# Binding a mixed acidic and nonpolar surface on RimM

A binder for this site on the ribosome maturation factor RimM from Leptolinea had to cover nonpolar side chains and exposed loops while accommodating the carboxylates among them. Burying nonpolar surface is generally favorable, whereas stripping water from an unpartnered charge is costly. All structures and binding outcomes described here were computational predictions, not measurements.

Target sequence: MMTRLQNRMGKSGSPVKGEPDYVLIGRLQRAHGVAGEIVLGLSTDFPERIKSGKVIYLGRDHWPRKISGARQFHENLLITMEGVYNREEASELTNMEVFVRTSDLPSLPDGRFYHHQLIGLKAIREDGTPIGEIREIMETGANDVYVVVDTNGHETLLPAIDGVIGPIDLDKRTMVVNPPEWE

Starting binder, 69 residues: MTIYEFFQAIFKILFGLYDFFYQLAKKNGKLRDEAEFLAKETKPLIMIALEAFFEFLKEVRRLGLDPRQ

The predicted pose of the binder on its target:
């Protein structure tokens, strides 16, 4: 059971163990009503962290905005923010990307990782032989699949099953793998 | 059902089979050798399906289409 978030590098420019400072969680879609509510479309894997008092970050410049209210609206949220009190102000924010700080993400149970933590890790065999770098994670509706790309652009697909994925070390930025044998 | 949903159904079955046989073998019971064999034989089926799904996603992306449609 893996928690997954859409990852988009912010503009901070400060390296932190290969993790971005901000994580994309959704997009402001459209104003709703006349009192400054706006529809926030969330990525499917983002949990219930959008509530009154929390700070989100808007756009490529990561403008901080404090949530003043949030309620469910179909598969999305209706939010209000401090400083956004009418339809005109809310409409100016249409299509803005919404981020949270990586440090604000909840801790995961042991053995679970956010996708942004895994992108860019070096995939290595048990003996240390490099396979490539994790470039993409495919979702299948069941187990995830890591797309590992070597320096020549060759792609290796590694399903997240026992016996294929070994230890993950975020400090060393490595993932030990045992690629399936086909013969 | 869409091609995307078809693949999701296939993966749920194949990953489920692999996990079942892998865990059965790990218990080291009377059927360990049989479970190890079945897990080993399920893995290539997963890989065949994954390669097909990966090619499907690449083609849909190339066409600018939504894979879930």
């Amino acid at each position: 059971m893996m928690t997954r978030l859409q990852n988009r590098m912010g503009k901070s420019g400060s390296p932190v163990k290969g993790e971005p400072d901000y994580v994309l969680i959704g997009r402001l879609q459209r104003a709703h009503g006349v009192a400054g509510e706006i529809v926030l479309g969330l990525s499917t894997d983002f949990p219930e962290r959008i509530k009154s008092g929390k700070v989100i970050y808007l756009g490529r410049d990561h403008w901080p905005r404090k949530i003043s209210g949030a309620r469910q609206f179909h598969e999305n949220l209706l939010i209000t923010m401090e400083g956004v009190y009418n339809r005109e102000e809310a409409s100016e924010l249409t299509n803005m990307e919404v981020f949270v700080r990586t440090s604000d993400l909840p801790s995961l149970p042991d053995g679970r990782f956010y996708h942004h933590q895994l992108i860019g890790l070096k995939a290595i065999r048990e003996d240390g032989t490099p396979i490539g770098e994790i470039r993409e994670i495919m979702e299948t509706g069941a187990n995830d699949v890591y797309v590992v790309v070597d320096t020549n652009g060759h792609e290796t697909l590694l399903p997240a099953i026992d016996g294929v994925i070994g230890p993950i070390d975020l400090d060393k930025r490595t993932m030990v793998v045992n690629p399936p044998e086909w013969e | 059902m869409t091609i995307y949903e078809f693949f999701q159904a296939i993966f749920k079955i194949l990953f489920g089979l692999y996990d079942f046989f892998y865990q059965l073998a790990k218990k080291n019971g009377k059927l360990r050798d049989e479970a190890e064999f079945l897990a080993k034989e399920t893995k290539p089926l997963i890989m065949i399906a994954l390669e097909a799904f990966f090619e499907f996603l690449k083609e849909v992306r190339r066409l600018g289409l939504d894979p879930r449609q």

Binder helix 1 lay against the target loops around Thr140 and Asp162, and helix 2 crossed the strands bearing Met138 and Leu157. Each trial changed the binder and was compared with the reference, the best design up to that point.

## Helix 2 over the strands

Trial 1 changed tyrosine 22 to leucine, leucine 50 to serine and phenylalanine 54 to tyrosine, and predicted binding was greatly reduced. In the reference, Tyr22 touched target Asp162, Leu50 covered Val145 and Pro159, and Phe54 lay against Met138, Val147, Glu155 and Leu157. The variant could not be placed reliably, so its contacts were unknown. Serine probably left nonpolar surface uncovered, although the changes could not be judged separately.

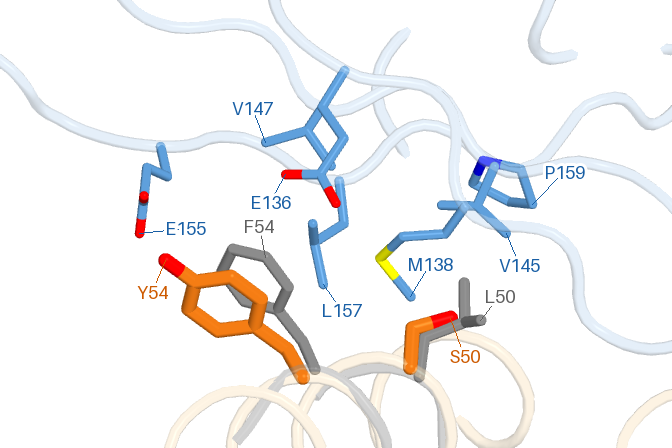
Phenylalanine 54 to tyrosine and leucine 50 to serine, overlaid on the reference pose near Met138, Val145 and Leu157, with old side chains gray, new ones orange and target residues blue. Only one of the repeated predictions is pictured each time, with dashes for its possible hydrogen bonds; some don't hold up in repeat predictions, and the text doesn't count them.

Trial 2 combined tyrosine 22 to lysine, methionine 47 to valine and phenylalanine 53 to leucine. Predicted binding fell sharply, again without a dependable pose. Met47 had reached target Leu157, Pro159 and Pro180, while Phe53 had covered Met138 and Thr140. Smaller replacements may have fallen short of these surfaces, and the loss of the Tyr22 ring may also have contributed.

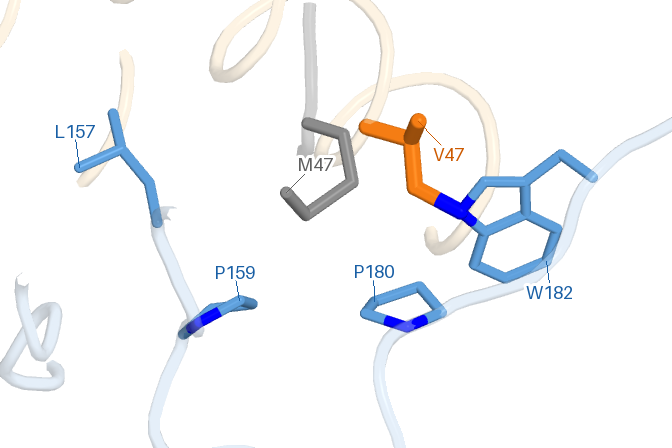
Methionine 47 to valine, with target Leu157, Pro159, Pro180 and Trp182.

## The proline patch and the Gly141 loop

In trial 3, changing lysine 43 to tyrosine improved predicted binding. The lysine, on helix 2, had touched only target Pro180, whereas the tyrosine also met Pro159, Ile161 and Trp182. Elsewhere, binder Tyr22 gained contact with Gly163 and Met47 left Pro180. A broad aromatic face probably suited this nonpolar patch better than a flexible, charged chain. This variant became the reference.

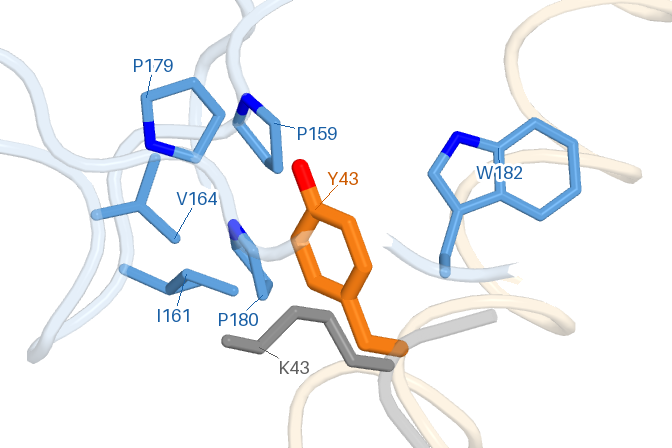
Lysine 43 to tyrosine among target Pro159, Ile161, Pro180 and Trp182.

Trial 4, glutamine 8 to aspartate on helix 1, reduced predicted binding. Glutamine had rested on target Gly141, but aspartate only grazed Thr140 and Gly141. Besides the looser contact, a carboxylate may have been unwelcome beside a loop offering it no positive partner.

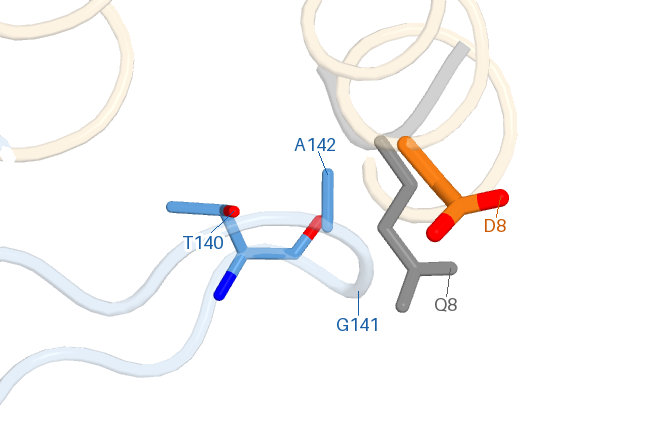
Glutamine 8 to aspartate beside target Thr140, Gly141 and Ala142.

## The flanks and center of the interface

Trial 5 introduced tyrosine 22 to phenylalanine, isoleucine 46 to tyrosine and glutamate 51 to aspartate, with a large reduction in predicted binding. Phe22 kept the contacts with target Asp162 and Gly163, and position 51 remained marginal. Tyr46 retained Pro159 and added a hydrogen bond to Asn143, but binder Phe15 lost Thr140 and Pro159, and Phe53 lost Met138. The bulkier residue at 46 may have disturbed its neighbors, though it was not tested alone.

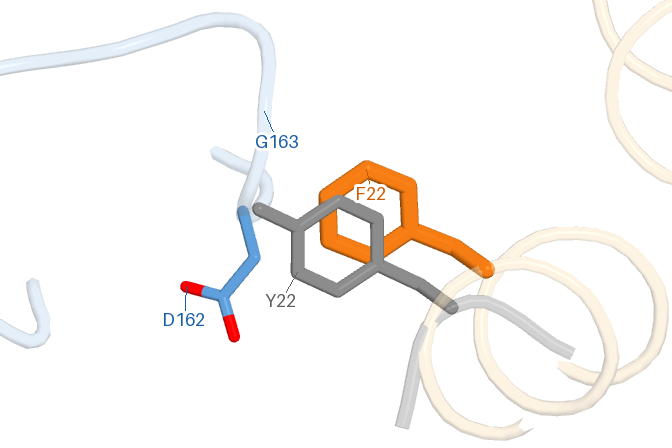
Tyrosine 22 to phenylalanine against target Asp162 and Gly163.

Trial 6 changed lysine 40 to leucine, glutamate 51 to lysine and phenylalanine 54 to arginine, all on helix 2. Predicted binding improved. Leu40 reached target Pro180, where the lysine had made no lasting contact, and Lys51 settled against Trp182, which the glutamate had only brushed. Arg54 preserved the contacts with Met138, Val147 and Leu157 while forming salt bridges with Glu136 and Glu155. Binder Ile46 slipped off Pro159.

Arginine plausibly suited this mixed surface because its hydrocarbon stem could cover nonpolar groups while its tip paired with acids. The gain belonged to the combination, however, and all three changes entered the new reference.

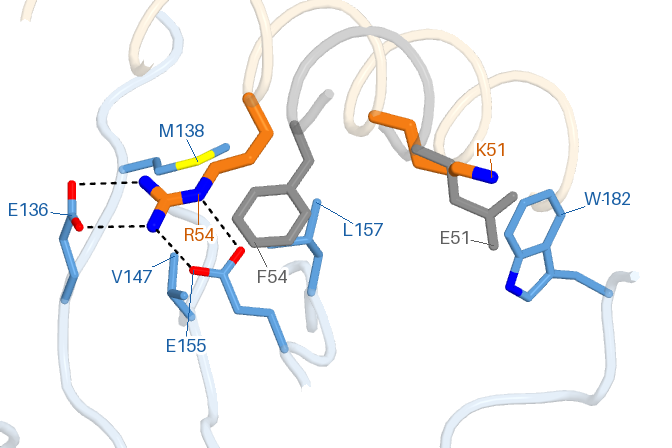
Phenylalanine 54 to arginine and glutamate 51 to lysine, with target Glu136, Met138, Glu155, Leu157 and Trp182.

In trial 7, glutamine 8 to aspartate, phenylalanine 11 to serine and isoleucine 46 to serine together reduced predicted binding greatly. Asp8 hydrogen-bonded to the backbone of target Gly141, but Ser11 only skimmed the loop where phenylalanine had covered Thr140. Ser46 lost isoleucine's faint contacts with Pro159 and Ile161. The new hydrogen bond apparently could not offset the removal of nonpolar bulk.

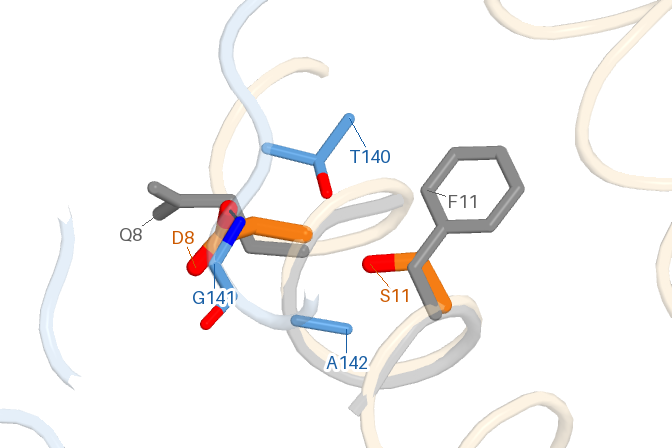
Glutamine 8 to aspartate and phenylalanine 11 to serine near target Thr140, Gly141 and Ala142, with the reference binder overlaid on the new pose.

## The Met138 strand and its adjoining loop

Trial 8 changed arginine 54 to glycine, and predicted binding dropped steeply. The salt bridges to target Glu136 and Glu155 vanished, along with the cover over Met138, Val147 and Leu157. Even distant Tyr18 on the binder lost its hydrogen bond to the Asp162 backbone. Glycine also tends to destabilize helices, so the result supported a substantial side chain here without showing how much the charge itself contributed.

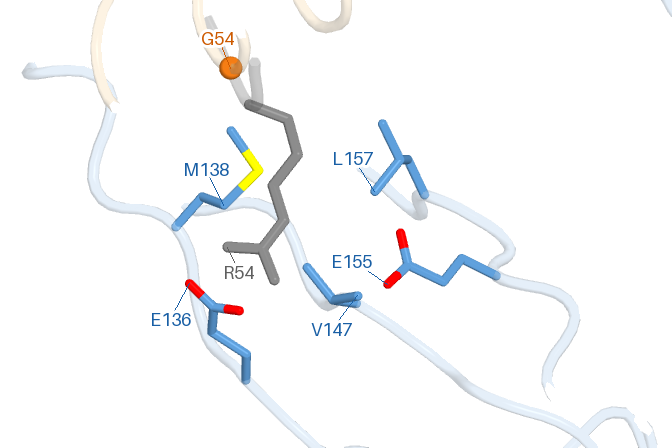
Arginine 54 to glycine, facing target Glu136, Met138, Val147, Glu155 and Leu157.

Leucine 57 to phenylalanine, in trial 9, left predicted binding essentially unchanged. Both side chains lay on target Met138, suggesting that the larger ring added little useful cover. Binder Tyr4 gained backbone hydrogen bonds to Glu139 and Gly141, while Phe15 lost Thr140. The reference was kept.

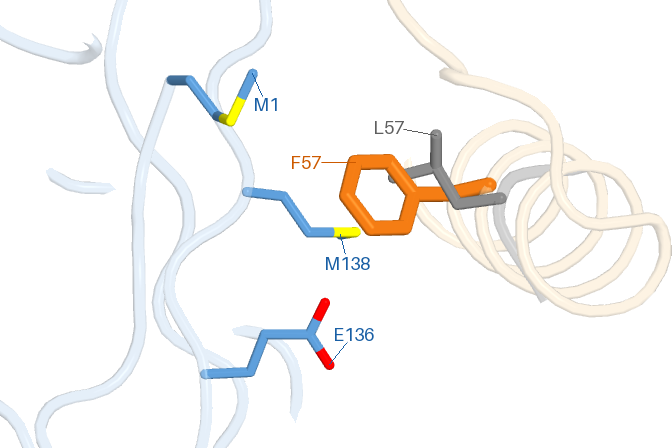
Leucine 57 to phenylalanine near target Glu136 and Met138.

Trial 10 tested glutamine 8 to threonine, and predicted binding was about the same. Threonine kept the contact with target Gly141 and hydrogen-bonded to the Thr140 backbone. Tolerance of this short, neutral residue suggested that aspartate's difficulty had involved charge more than length.

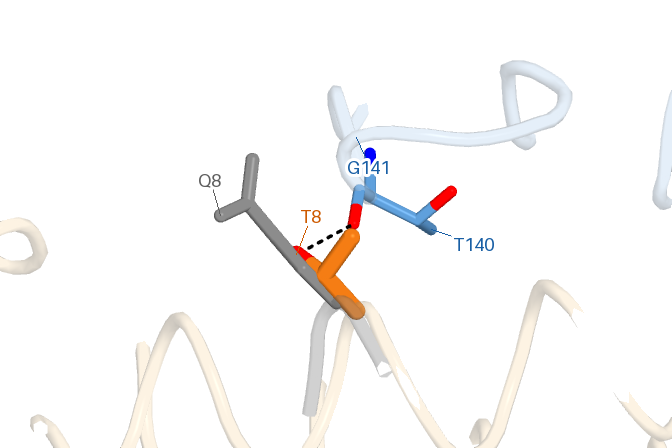
Glutamine 8 to threonine beside target Thr140 and Gly141.

## Aromatic contacts along the loops

Trial 11 brought together glutamine 8 to glutamate, tyrosine 43 to asparagine and phenylalanine 53 to tyrosine, and predicted binding was reduced. Glu8 still touched target Gly141, and Tyr53 kept Thr140 while adding Met138 and a hydrogen bond to the Glu139 backbone. Asn43, however, held only Pro180, giving up Pro159, Ile161 and Trp182. Uncovering that patch was a likely cause, though the new charge at position 8 could have shared responsibility.

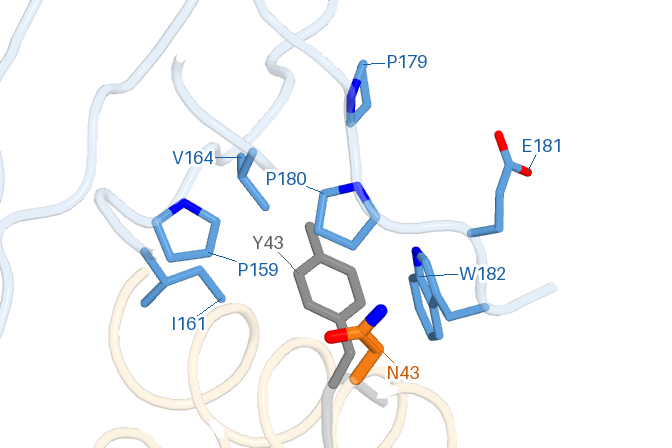
Tyrosine 43 to asparagine, with target Pro159, Ile161, Pro180 and Trp182.

Trial 12 changed phenylalanine 11 to isoleucine, tyrosine 18 to tryptophan and tyrosine 22 to phenylalanine. Predicted binding held roughly steady. Ile11 still covered target Thr140, and Phe22 still met Asp162 and Gly163. Trp18 preserved the Ile161 contact and the hydrogen bond to the Asp162 backbone, and also reached Pro180. These helix 1 positions seemed to accept replacements of similar character, which made Phe22 an unlikely explanation for trial 5.

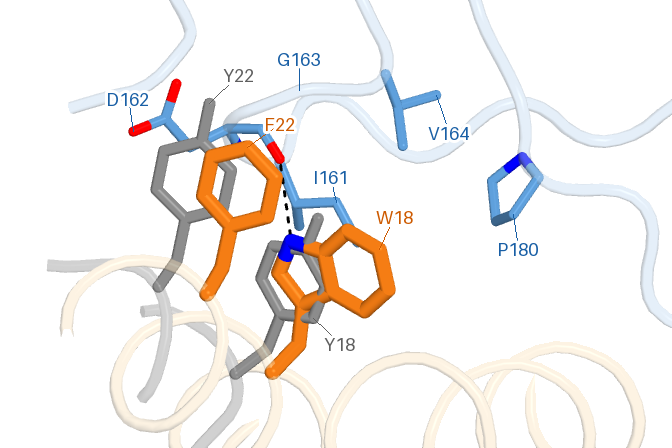
Tyrosine 18 to tryptophan and tyrosine 22 to phenylalanine near target Ile161, Asp162, Gly163 and Pro180.

## Trp182, Pro159 and Thr140

In trial 13, reverting lysine 51 to glutamate left predicted binding effectively unchanged. Either residue leaned on target Trp182, and binder Ile46 regained Pro159. This indifference to charge suggested that the gain in trial 6 came mainly from Leu40, Arg54 or both.

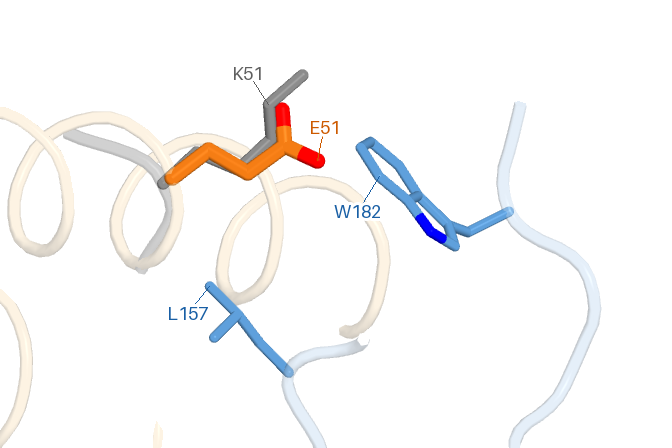
Lysine 51 to glutamate beside target Leu157 and Trp182.

Trial 14 combined tyrosine 22 to aspartate, tyrosine 43 to phenylalanine and methionine 47 to isoleucine, which reduced predicted binding. Asp22 lost target Asp162 and Gly163, possibly through charge repulsion. Phe43 touched Ile161 and Val164 but left Pro159, Pro180 and Trp182. Branched Ile47 made only glancing contacts, where methionine had spanned Leu157, Pro159 and Trp182. Any of these losses could have mattered.

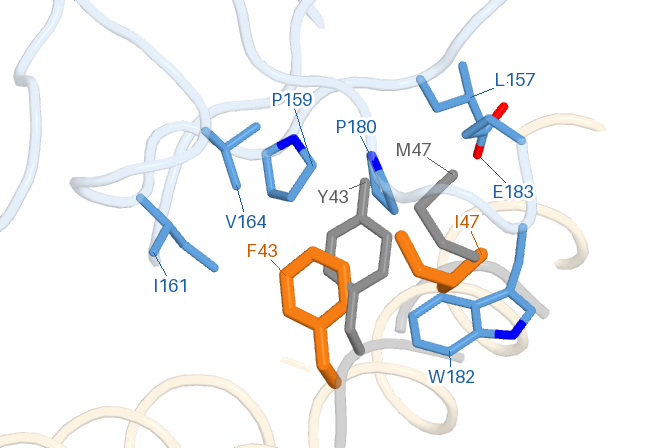
Tyrosine 43 to phenylalanine and methionine 47 to isoleucine, with target Leu157, Pro159, Ile161, Val164 and Trp182.

With phenylalanine 11 to methionine in trial 15, predicted binding stayed about level. Methionine took over the contact with target Thr140, as isoleucine had, implying that nonpolar bulk sufficed without an aromatic ring.

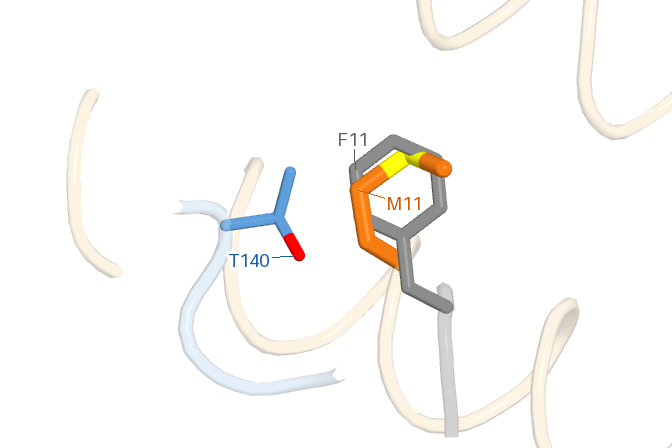
Phenylalanine 11 to methionine against target Thr140.

## The interface as a whole

The best design came from trial 6 and carried Leu40, Tyr43, Lys51 and Arg54. Its predicted binding was greatly improved over the start, and its interface was modelled with confidence.

Final sequence: MTIYEFFQAIFKILFGLYDFFYQLAKKNGKLRDEAEFLALETYPLIMIALKAFREFLKEVRRLGLDPRQ

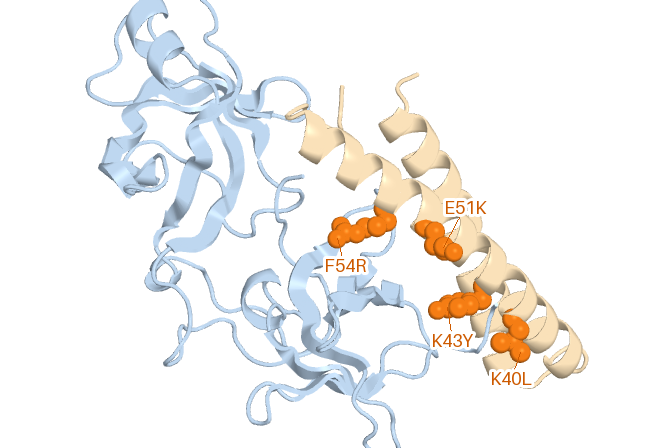
The final complex, with the target pale blue, the binder pale orange and side chains that differ from the start as orange spheres.

The predictions favored tyrosine at binder position 43, over the target's Pro159, Ile161, Pro180 and Trp182 patch. At 54 they favored a large side chain, with arginine covering nonpolar residues while pairing with Glu136 and Glu155. Binder Lys58 and Arg61 also paired with these acids, and Phe15 spanned the loops, but none of them was varied. Changes made in groups gave more tentative support to Leu40, flexible Met47, nonpolar Leu50 and aromatic residues at 18, 22 and 53.

Positions 11 and 57 accepted other sizable nonpolar residues, position 8 a neutral polar one, and position 51 either charge. The predictions disfavored aspartate at 8, glycine at 54, and combinations that shrank nonpolar contacts, put a bulky ring at 46 or placed an acid beside target Asp162. Added hydrogen bonds did not reliably improve predicted binding, and the favored designs kept the nonpolar surface covered.